Substitutions in a minibinder against a Propionispira HTH domain-containing protein

The starting design is a helical minibinder of 78 residues: NEFREMKEAWDEAARLIEKARRGEATEADLRRLARASDALSEYLADPYIKREFEHTPLYKRIDALLDEGYAAIERARQ

Its target is an HTH domain-containing protein from Propionispira, or possibly one domain of it: MTKEEIIELVVETVRKHDAKQKKVRHDRRLYNTRLLMKNYKVLMDHCNQSITAIQDIEQNESAIDILDSIDDTNRELYIETIKRSNLRTYIILQHIESMLQLLEIYCERTDKSRCYRVLSRHYVDGDTLIDIAKRENVERRTVYRDINFAIEKLSALIFGVDGLAVMS

Predicted starting complex, target first:
Amino acid sequence: MTKEEIIELVVETVRKHDAKQKKVRHDRRLYNTRLLMKNYKVLMDHCNQSITAIQDIEQNESAIDILDSIDDTNRELYIETIKRSNLRTYIILQHIESMLQLLEIYCERTDKSRCYRVLSRHYVDGDTLIDIAKRENVERRTVYRDINFAIEKLSALIFGVDGLAVMS
Amino acid sequence: NEFREMKEAWDEAARLIEKARRGEATEADLRRLARASDALSEYLADPYIKREFEHTPLYKRIDALLDEGYAAIERARQ
Repeated sequence: MTKEEIIELVVETVRKHDAKQKKVRHDRRLYNTRLLMKNYKVLMDHCNQSITAIQDIEQNESAIDILDSIDDTNRELYIETIKRSNLRTYIILQHIESMLQLLEIYCERTDKSRCYRVLSRHYVDGDTLIDIAKRENVERRTVYRDINFAIEKLSALIFGVDGLAVMS
Repeated sequence: NEFREMKEAWDEAARLIEKARRGEATEADLRRLARASDALSEYLADPYIKREFEHTPLYKRIDALLDEGYAAIERARQ
């Protein structure tokens, strides 16, 4: 079996599995949180190009209501749907930034400060995992585990669900 | 789509590992290898991929490529 054939088989199997799991609310929110963070710099750059338009914002629409309204059954269109509106991009980005601040506080209070630092360095600053591992003096797999922990907590914050008990 | 991104990361990592084995990798090449390796790591981190495929030969091959990629970076930077 060629390398390309193996890759195609994996992708098709993932698509079938992904379709089954997109309706499970928790898994969808974890997946969408990763998508948002993978594209954080893109959303930031898009928003910065529109910074003068920020002052024209008069909408009272919440970020959670916006995120709940977006069709997330097609993962390839999720970010592009957000970017179609400069206003929605700004509202969602401000929400993500606020939730990152809450995540930092949560991680500090629970002795998990490394988890926040690793998430921020990787997705916000664009650092590679190997450089983060060196900086934090931990193994690469530890950096990987920290990111997964942070994404779980961030998902609960961004989408306003079950993780609110963690904030109390 | 994720297939295209994963295939691109695989091809890039494999190419740069071979370049590093020949002693020809620049610092820019090592940064590119690190980023390709991070992209593959993120793919394997997906809960659906990990849960459904962690035991498969393909998953193990990607994981082995990641180990080789990061090892090549470490050796070159010593």

The binder sits mainly on its helices 2 and 4. On helix 2, Arg35 and Asp38 hydrogen-bond to the backbone of target Gly126 and Leu129, while Ser41 and Ala45 rest against target Tyr144. On helix 4, Tyr70 and Ile73 cover target Ile130, Asp67 forms salt bridges with target Arg140 and Arg141, and Arg77 pairs with target Asp131. All structures and outcomes here are model predictions, untested by experiment.

Trial 1. The Ala14Val and Asp67Glu substitutions spare predicted affinity for the target. Position 14, on helix 1, has no steady target contact with either side chain. Glu67 keeps the salt bridges to target Arg140 and Arg141, suggesting that these flexible partners accept an acid of either length. The starting design remains the current lead.

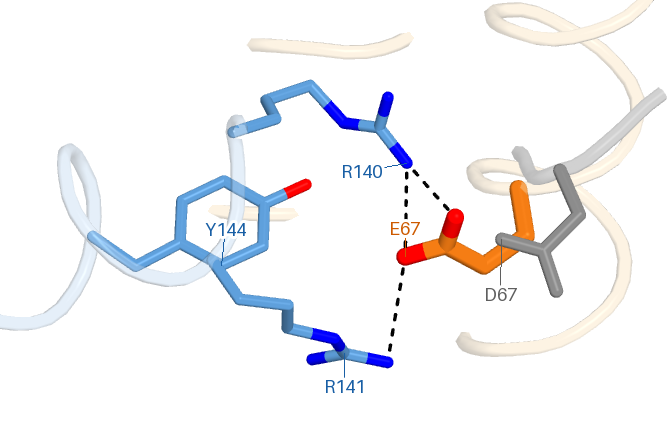
Asp67Glu beside target Arg140, Arg141 and Tyr144, with the old side chain gray, the new one orange and target residues blue. The close-ups each come from a single predicted structure, whose polar contacts are dashed; only those that persist from model to model count as bonds in the text.

Trial 2. Swapped into the current lead, Tyr48Arg does not appreciably alter predicted binding. On helix 3, the tyrosine lies against target His17 and Gln21, whereas the arginine ends up near the like charge of target Arg75. The pose shifts and binder Pro47 meets target Asp27, which may offset the lost packing. Tyr48 stays.

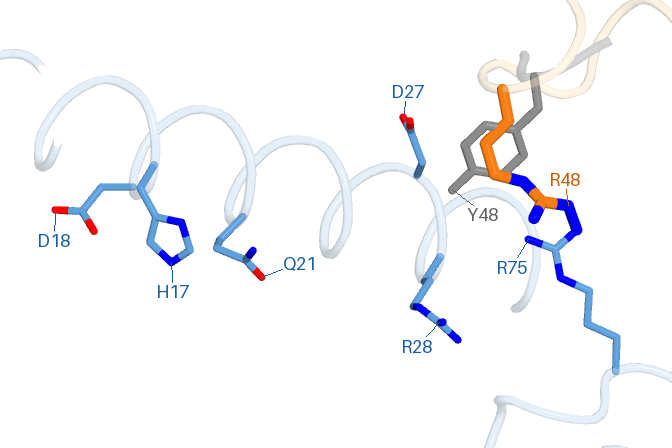
Tyr48Arg with target His17, Gln21, Asp27 and Arg75.

Trial 3. The likely effect of Asn1Gln is that binding gets neither stronger nor weaker. At the binder's N-terminus, asparagine rests on target Glu76, which glutamine only grazes. Binder Arg4 gains a salt bridge to Glu76 and binder Glu42 a hydrogen bond to target His122, without net benefit. Asn1 is retained.

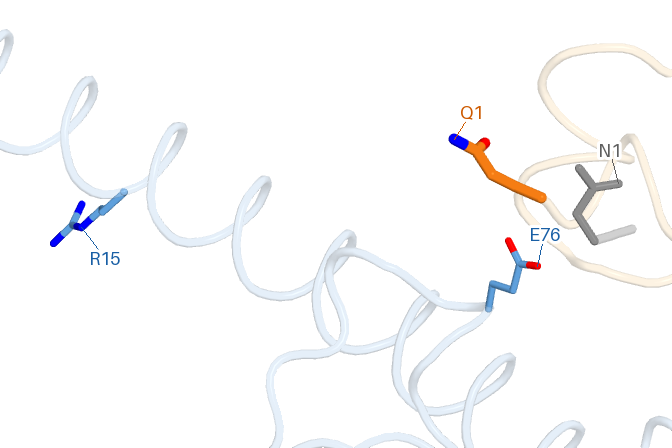
Asn1Gln near target Arg15 and Glu76.

Trial 4. Arg51Glu with Arg77Phe appears, in the model, to impair binding severely. In the current lead, Arg51 on helix 3 brushes target Gln21 and Asp27, and Arg77 pairs with target Asp131. The variant cannot be placed with confidence. Phenylalanine cannot form that salt bridge, and glutamate may repel Asp27, but the two effects cannot be separated. Both arginines stay.

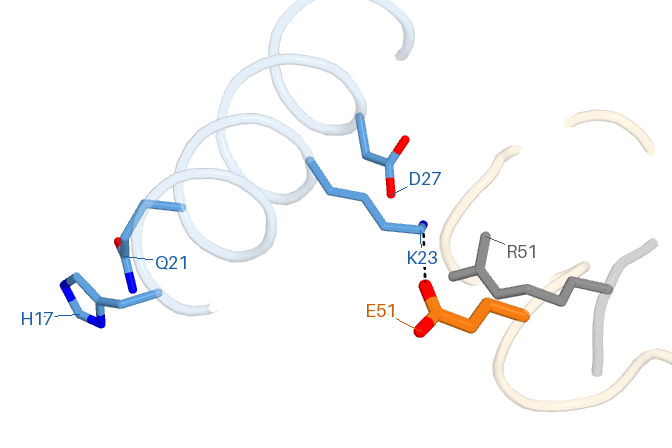
Arg51Glu among target His17, Gln21, Lys23 and Asp27.

Trial 5. Leu44Met with Tyr70Ala versus the current lead: a large predicted advantage to the variant. Position 44, on helix 2, has no steady target contact before or after. Tyr70 lies across target Ile130 and Arg140, whereas alanine only skims Ile130. The pose shifts: binder Asp63 gains a salt bridge and a backbone hydrogen bond with Arg140, and binder Glu42 pairs with target Lys38. Hydrogen bonds from binder Glu2 to target Tyr31 and from Glu42 to target Tyr123 are lost. Removing the ring may let helix 4 settle more favorably, though methionine could also contribute. The variant becomes the current lead.

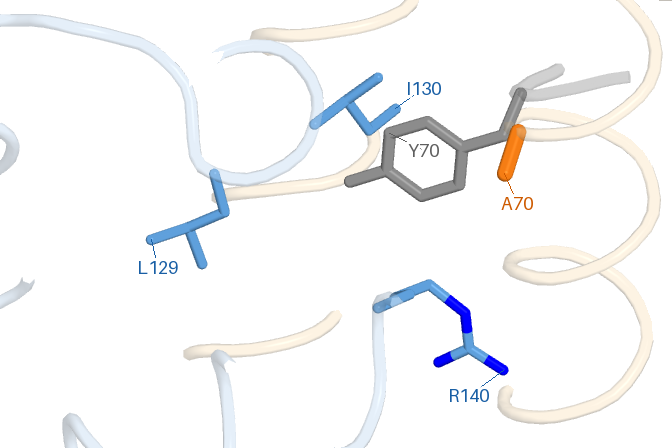
Tyr70Ala facing target Leu129, Ile130 and Arg140.

Trial 6. The Ser41Lys and Arg51Ala substitutions heavily compromise predicted affinity. In the current lead, Ser41 nestles against target Tyr144 and Arg51 now forms a salt bridge with target Asp27. No reliable arrangement emerges for the variant. Alanine gives up that bridge, while a long, positive lysine may fit poorly near Tyr144 and target Arg140 and Arg141. Neither substitution is kept.

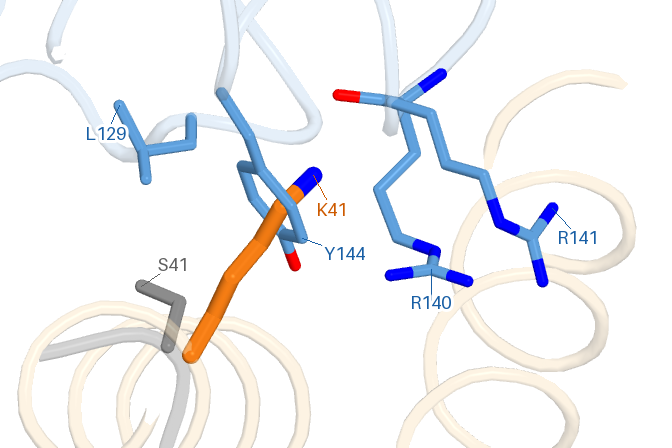
Ser41Lys, overlaid on the earlier pose, with target Leu129, Arg140, Arg141 and Tyr144.

Trial 7. Introduced into the current lead, Glu42Asp boosts predicted binding. On helix 2, glutamate both leans on target Lys38 and forms a salt bridge with it; aspartate keeps only the bridge. The shorter acid may hold the charge pair at less cost in flexibility, although the contacts alone do not explain the gain. Asp42 is carried forward.

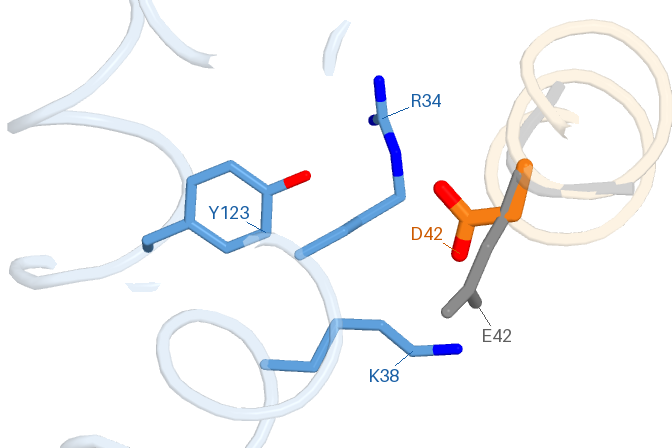
Glu42Asp with target Arg34, Lys38 and Tyr123.

Trial 8. The likely effect of Arg51Asp with Leu66Phe is that binding gets much weaker. Arg51 pairs with target Asp27 while lying against the like-charged target Lys23, and Leu66 on helix 4 contacts target Arg140 and Tyr144. The variant's placement is uncertain. Aspartate could repel Asp27, phenylalanine could crowd the leucine's site, or both. The current lead stands.

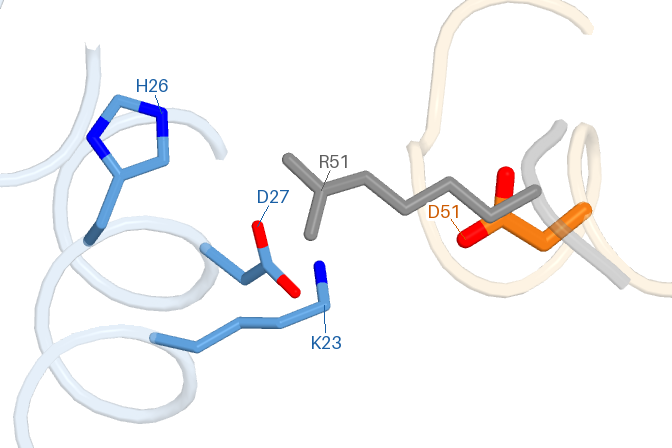
Arg51Asp near target Lys23, His26 and Asp27.

Trial 9. Asp42Glu with Ala70Met is predicted to impair binding greatly. Glu42 again leans on and pairs with target Lys38, and Met70 makes fuller contact with target Ile130 than alanine does. However, the pose shifts, taking binder Ile73 off Ile130 and binder Pro47 off target Asp27. Restoring glutamate undoes the gain of trial 7, and bulk at position 70 probably adds to the loss. Asp42 and Ala70 stay.

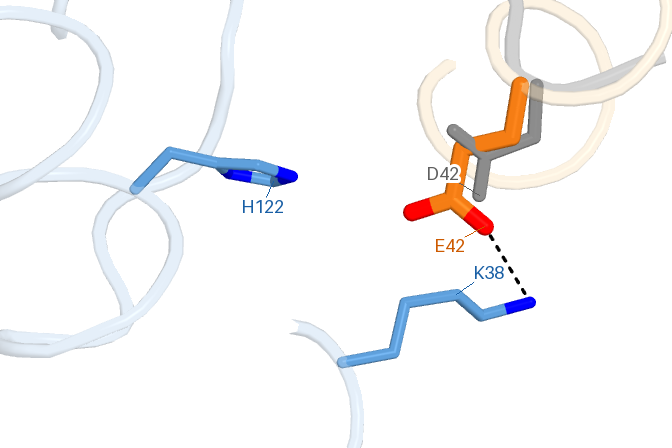
Asp42Glu with target Lys38 and His122, the old binder overlaid on the new pose.

Trial 10. Arg31Glu with Ile73Val versus the current lead: predicted advantage to the variant. Arg31, on helix 2, has no steady target contact, and its replacement sits near the like charge of target Asp131, which hardly explains a gain. Val73 keeps isoleucine's contact with target Ile130. Binder Ala70 now also rests on Ile130, binder Pro47 meets target Tyr31, and binder Tyr59 hydrogen-bonds to target Tyr144. The smaller valine may allow closer seating, but neither substitution is tested alone. Both enter the current lead.

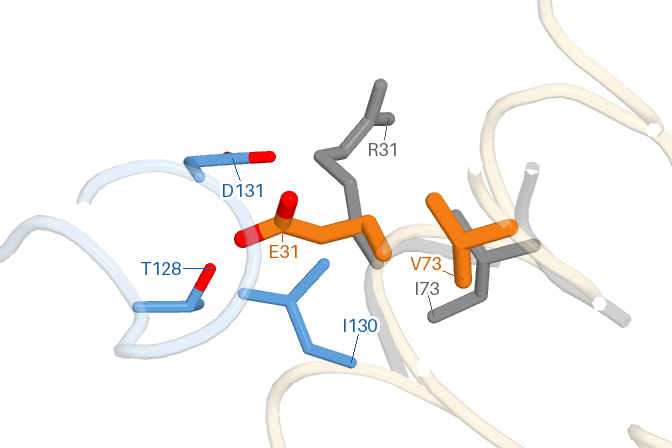
Ile73Val and Arg31Glu around target Thr128, Ile130 and Asp131.

Trial 11. The Ser41Thr and Leu58Glu substitutions leave predicted affinity about the same. Threonine, with its extra methyl group, touches target Leu129 as well as Tyr144. On helix 4, Glu58 reaches target Met1 and Ile6, where leucine has no steady contact, and binder Asp46 gains a salt bridge with target Arg75. In exchange, binder Met44 loses the packing it now has against Tyr144, Ala45 its backbone hydrogen bond to that residue, and Pro47 its contact with target Tyr31. The current lead is unchanged.

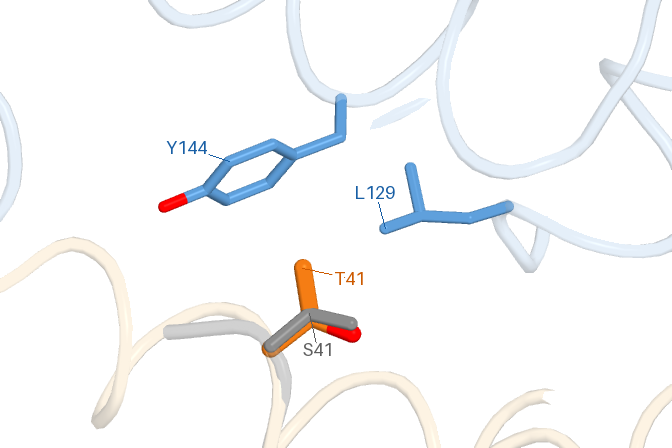
Ser41Thr with target Leu129 and Tyr144, the old binder overlaid on the new pose.

Trial 12. Placed in the current lead, Asp38Trp with Leu66Ser sharply impairs predicted binding. Binder Asp38 rests on target Thr128 and hydrogen-bonds to the backbone of target Leu129, while Leu66 lies against target Arg140. The model finds no dependable fit for the variant. Tryptophan probably cannot replace a compact hydrogen-bond acceptor here, and serine offers little nonpolar surface; either could be responsible. Both are dropped.

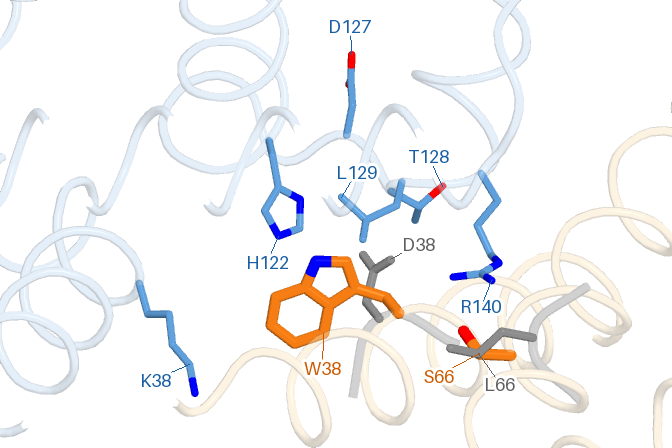
Asp38Trp and Leu66Ser, overlaid on the earlier pose, with target Thr128, Leu129 and Arg140.

Trial 13. The likely effect of Ser41Thr with His55Lys is that binding stays about as strong. Loop position 55 has no steady target contact in either form. Thr41 again adds target Leu129, and binder Glu2 regains its hydrogen bond to target Tyr31, but binder Met44 and Ala45 lose contacts with target Tyr144. Threonine seems to trade one interaction for another. Neither substitution is adopted.

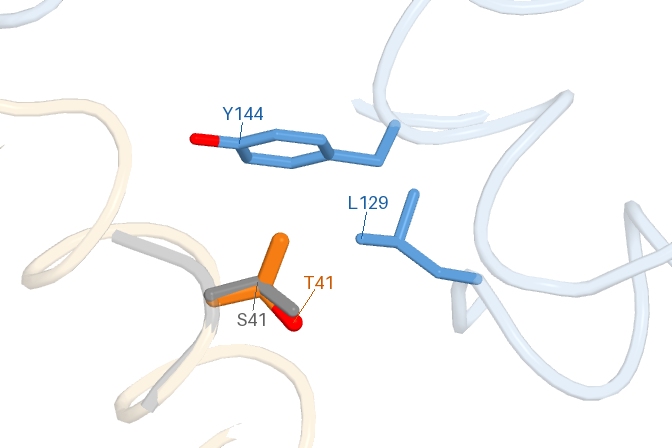
Ser41Thr beside target Leu129 and Tyr144.

Trial 14. Ser41Thr with Arg51Gly appears to have no real effect on computed binding. Thr41 touches target Leu129 and Tyr144, while binder Met44, Ala45 and Tyr59 lose interactions with Tyr144. Glycine gives up both the salt bridge to target Asp27 and the unfavorable closeness to target Lys23. Binder Asp42 gains a backbone hydrogen bond with target Arg34, and binder Tyr48 meets target Arg28. Arg51 thus looks dispensable here, which points to Lys41 as the likelier problem in trial 6. The current lead is retained.

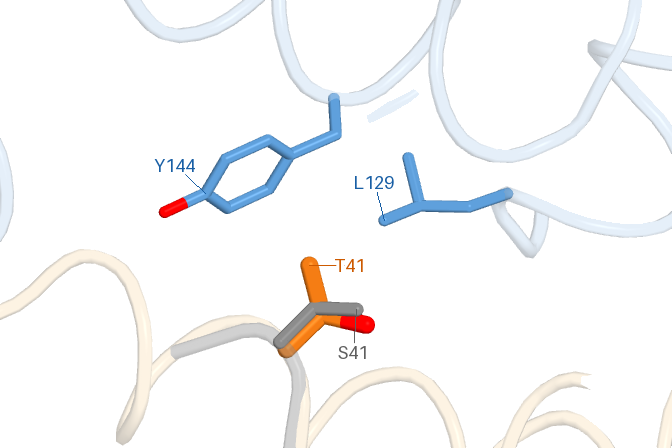
Ser41Thr with target Leu129 and Tyr144.

Trial 15. Asp42Ile with Ala70Gly versus the current lead: a large predicted advantage to the current lead. Asp42 by now pairs with target Arg34 and Lys38, and Ala70 rests on target Ile130. The variant has no trustworthy placement. Isoleucine cannot pair with those charges, while glycine removes the contacting methyl and may loosen helix 4; their shares are unknown. Neither is kept.

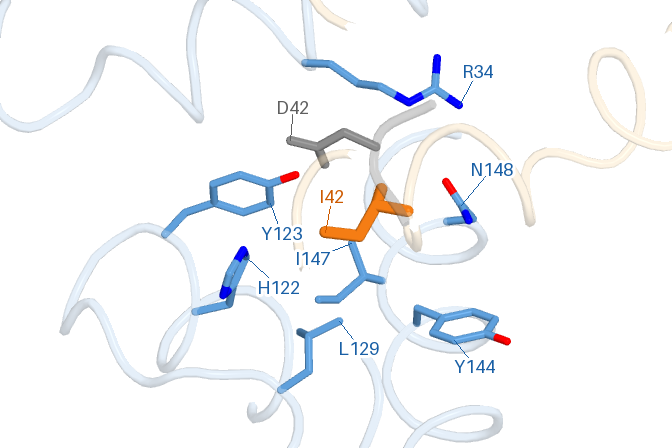
Asp42Ile with target Arg34, His122, Tyr123 and Tyr144.

The best design overall comes from trial 10 and carries Arg31Glu, Glu42Asp, Leu44Met, Tyr70Ala and Ile73Val. It is predicted to bind far better than the start, with a confidently modelled interface.

Final sequence: NEFREMKEAWDEAARLIEKARRGEATEADLERLARASDALSDYMADPYIKREFEHTPLYKRIDALLDEGAAAVERARQ

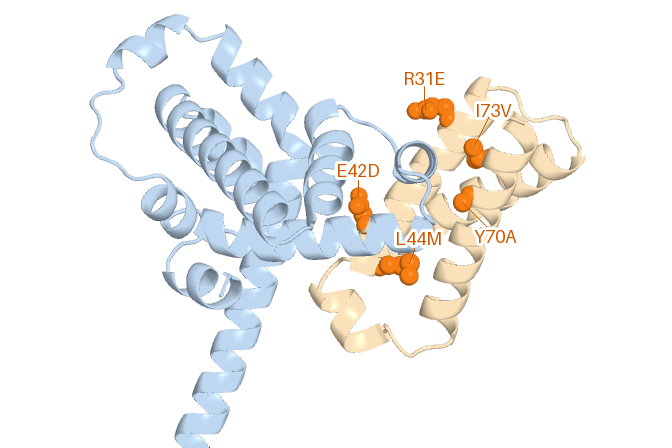
The final complex, with the target pale blue, the binder pale orange and side chains that differ from the start as orange spheres.

The predictions favor a binder whose helices 2 and 4 bring acids to the target's basic residues: Asp42 for target Arg34 and Lys38, and Asp63 and Asp67 for target Arg140 and Arg141. Aspartate is preferred to glutamate at binder position 42, while either serves at 67. Binder Asp38 holds the backbone of target Leu129, Leu66 supports target Arg140, and Arg77 complements target Asp131. Target Ile130 seems best met by small nonpolar side chains, Ala70 and Val73. Target Tyr144 is surrounded by binder Met44, Ala45, Tyr59 and a small hydroxyl-bearing residue at 41.

The predictions disfavor losing the acid at binder position 38 or 42, placing lysine at 41 or an acid at 51, adding bulk or glycine at 70, and replacing Leu66 with phenylalanine or serine, or Arg77 with phenylalanine. These cautions come from paired substitutions, so each is an inference.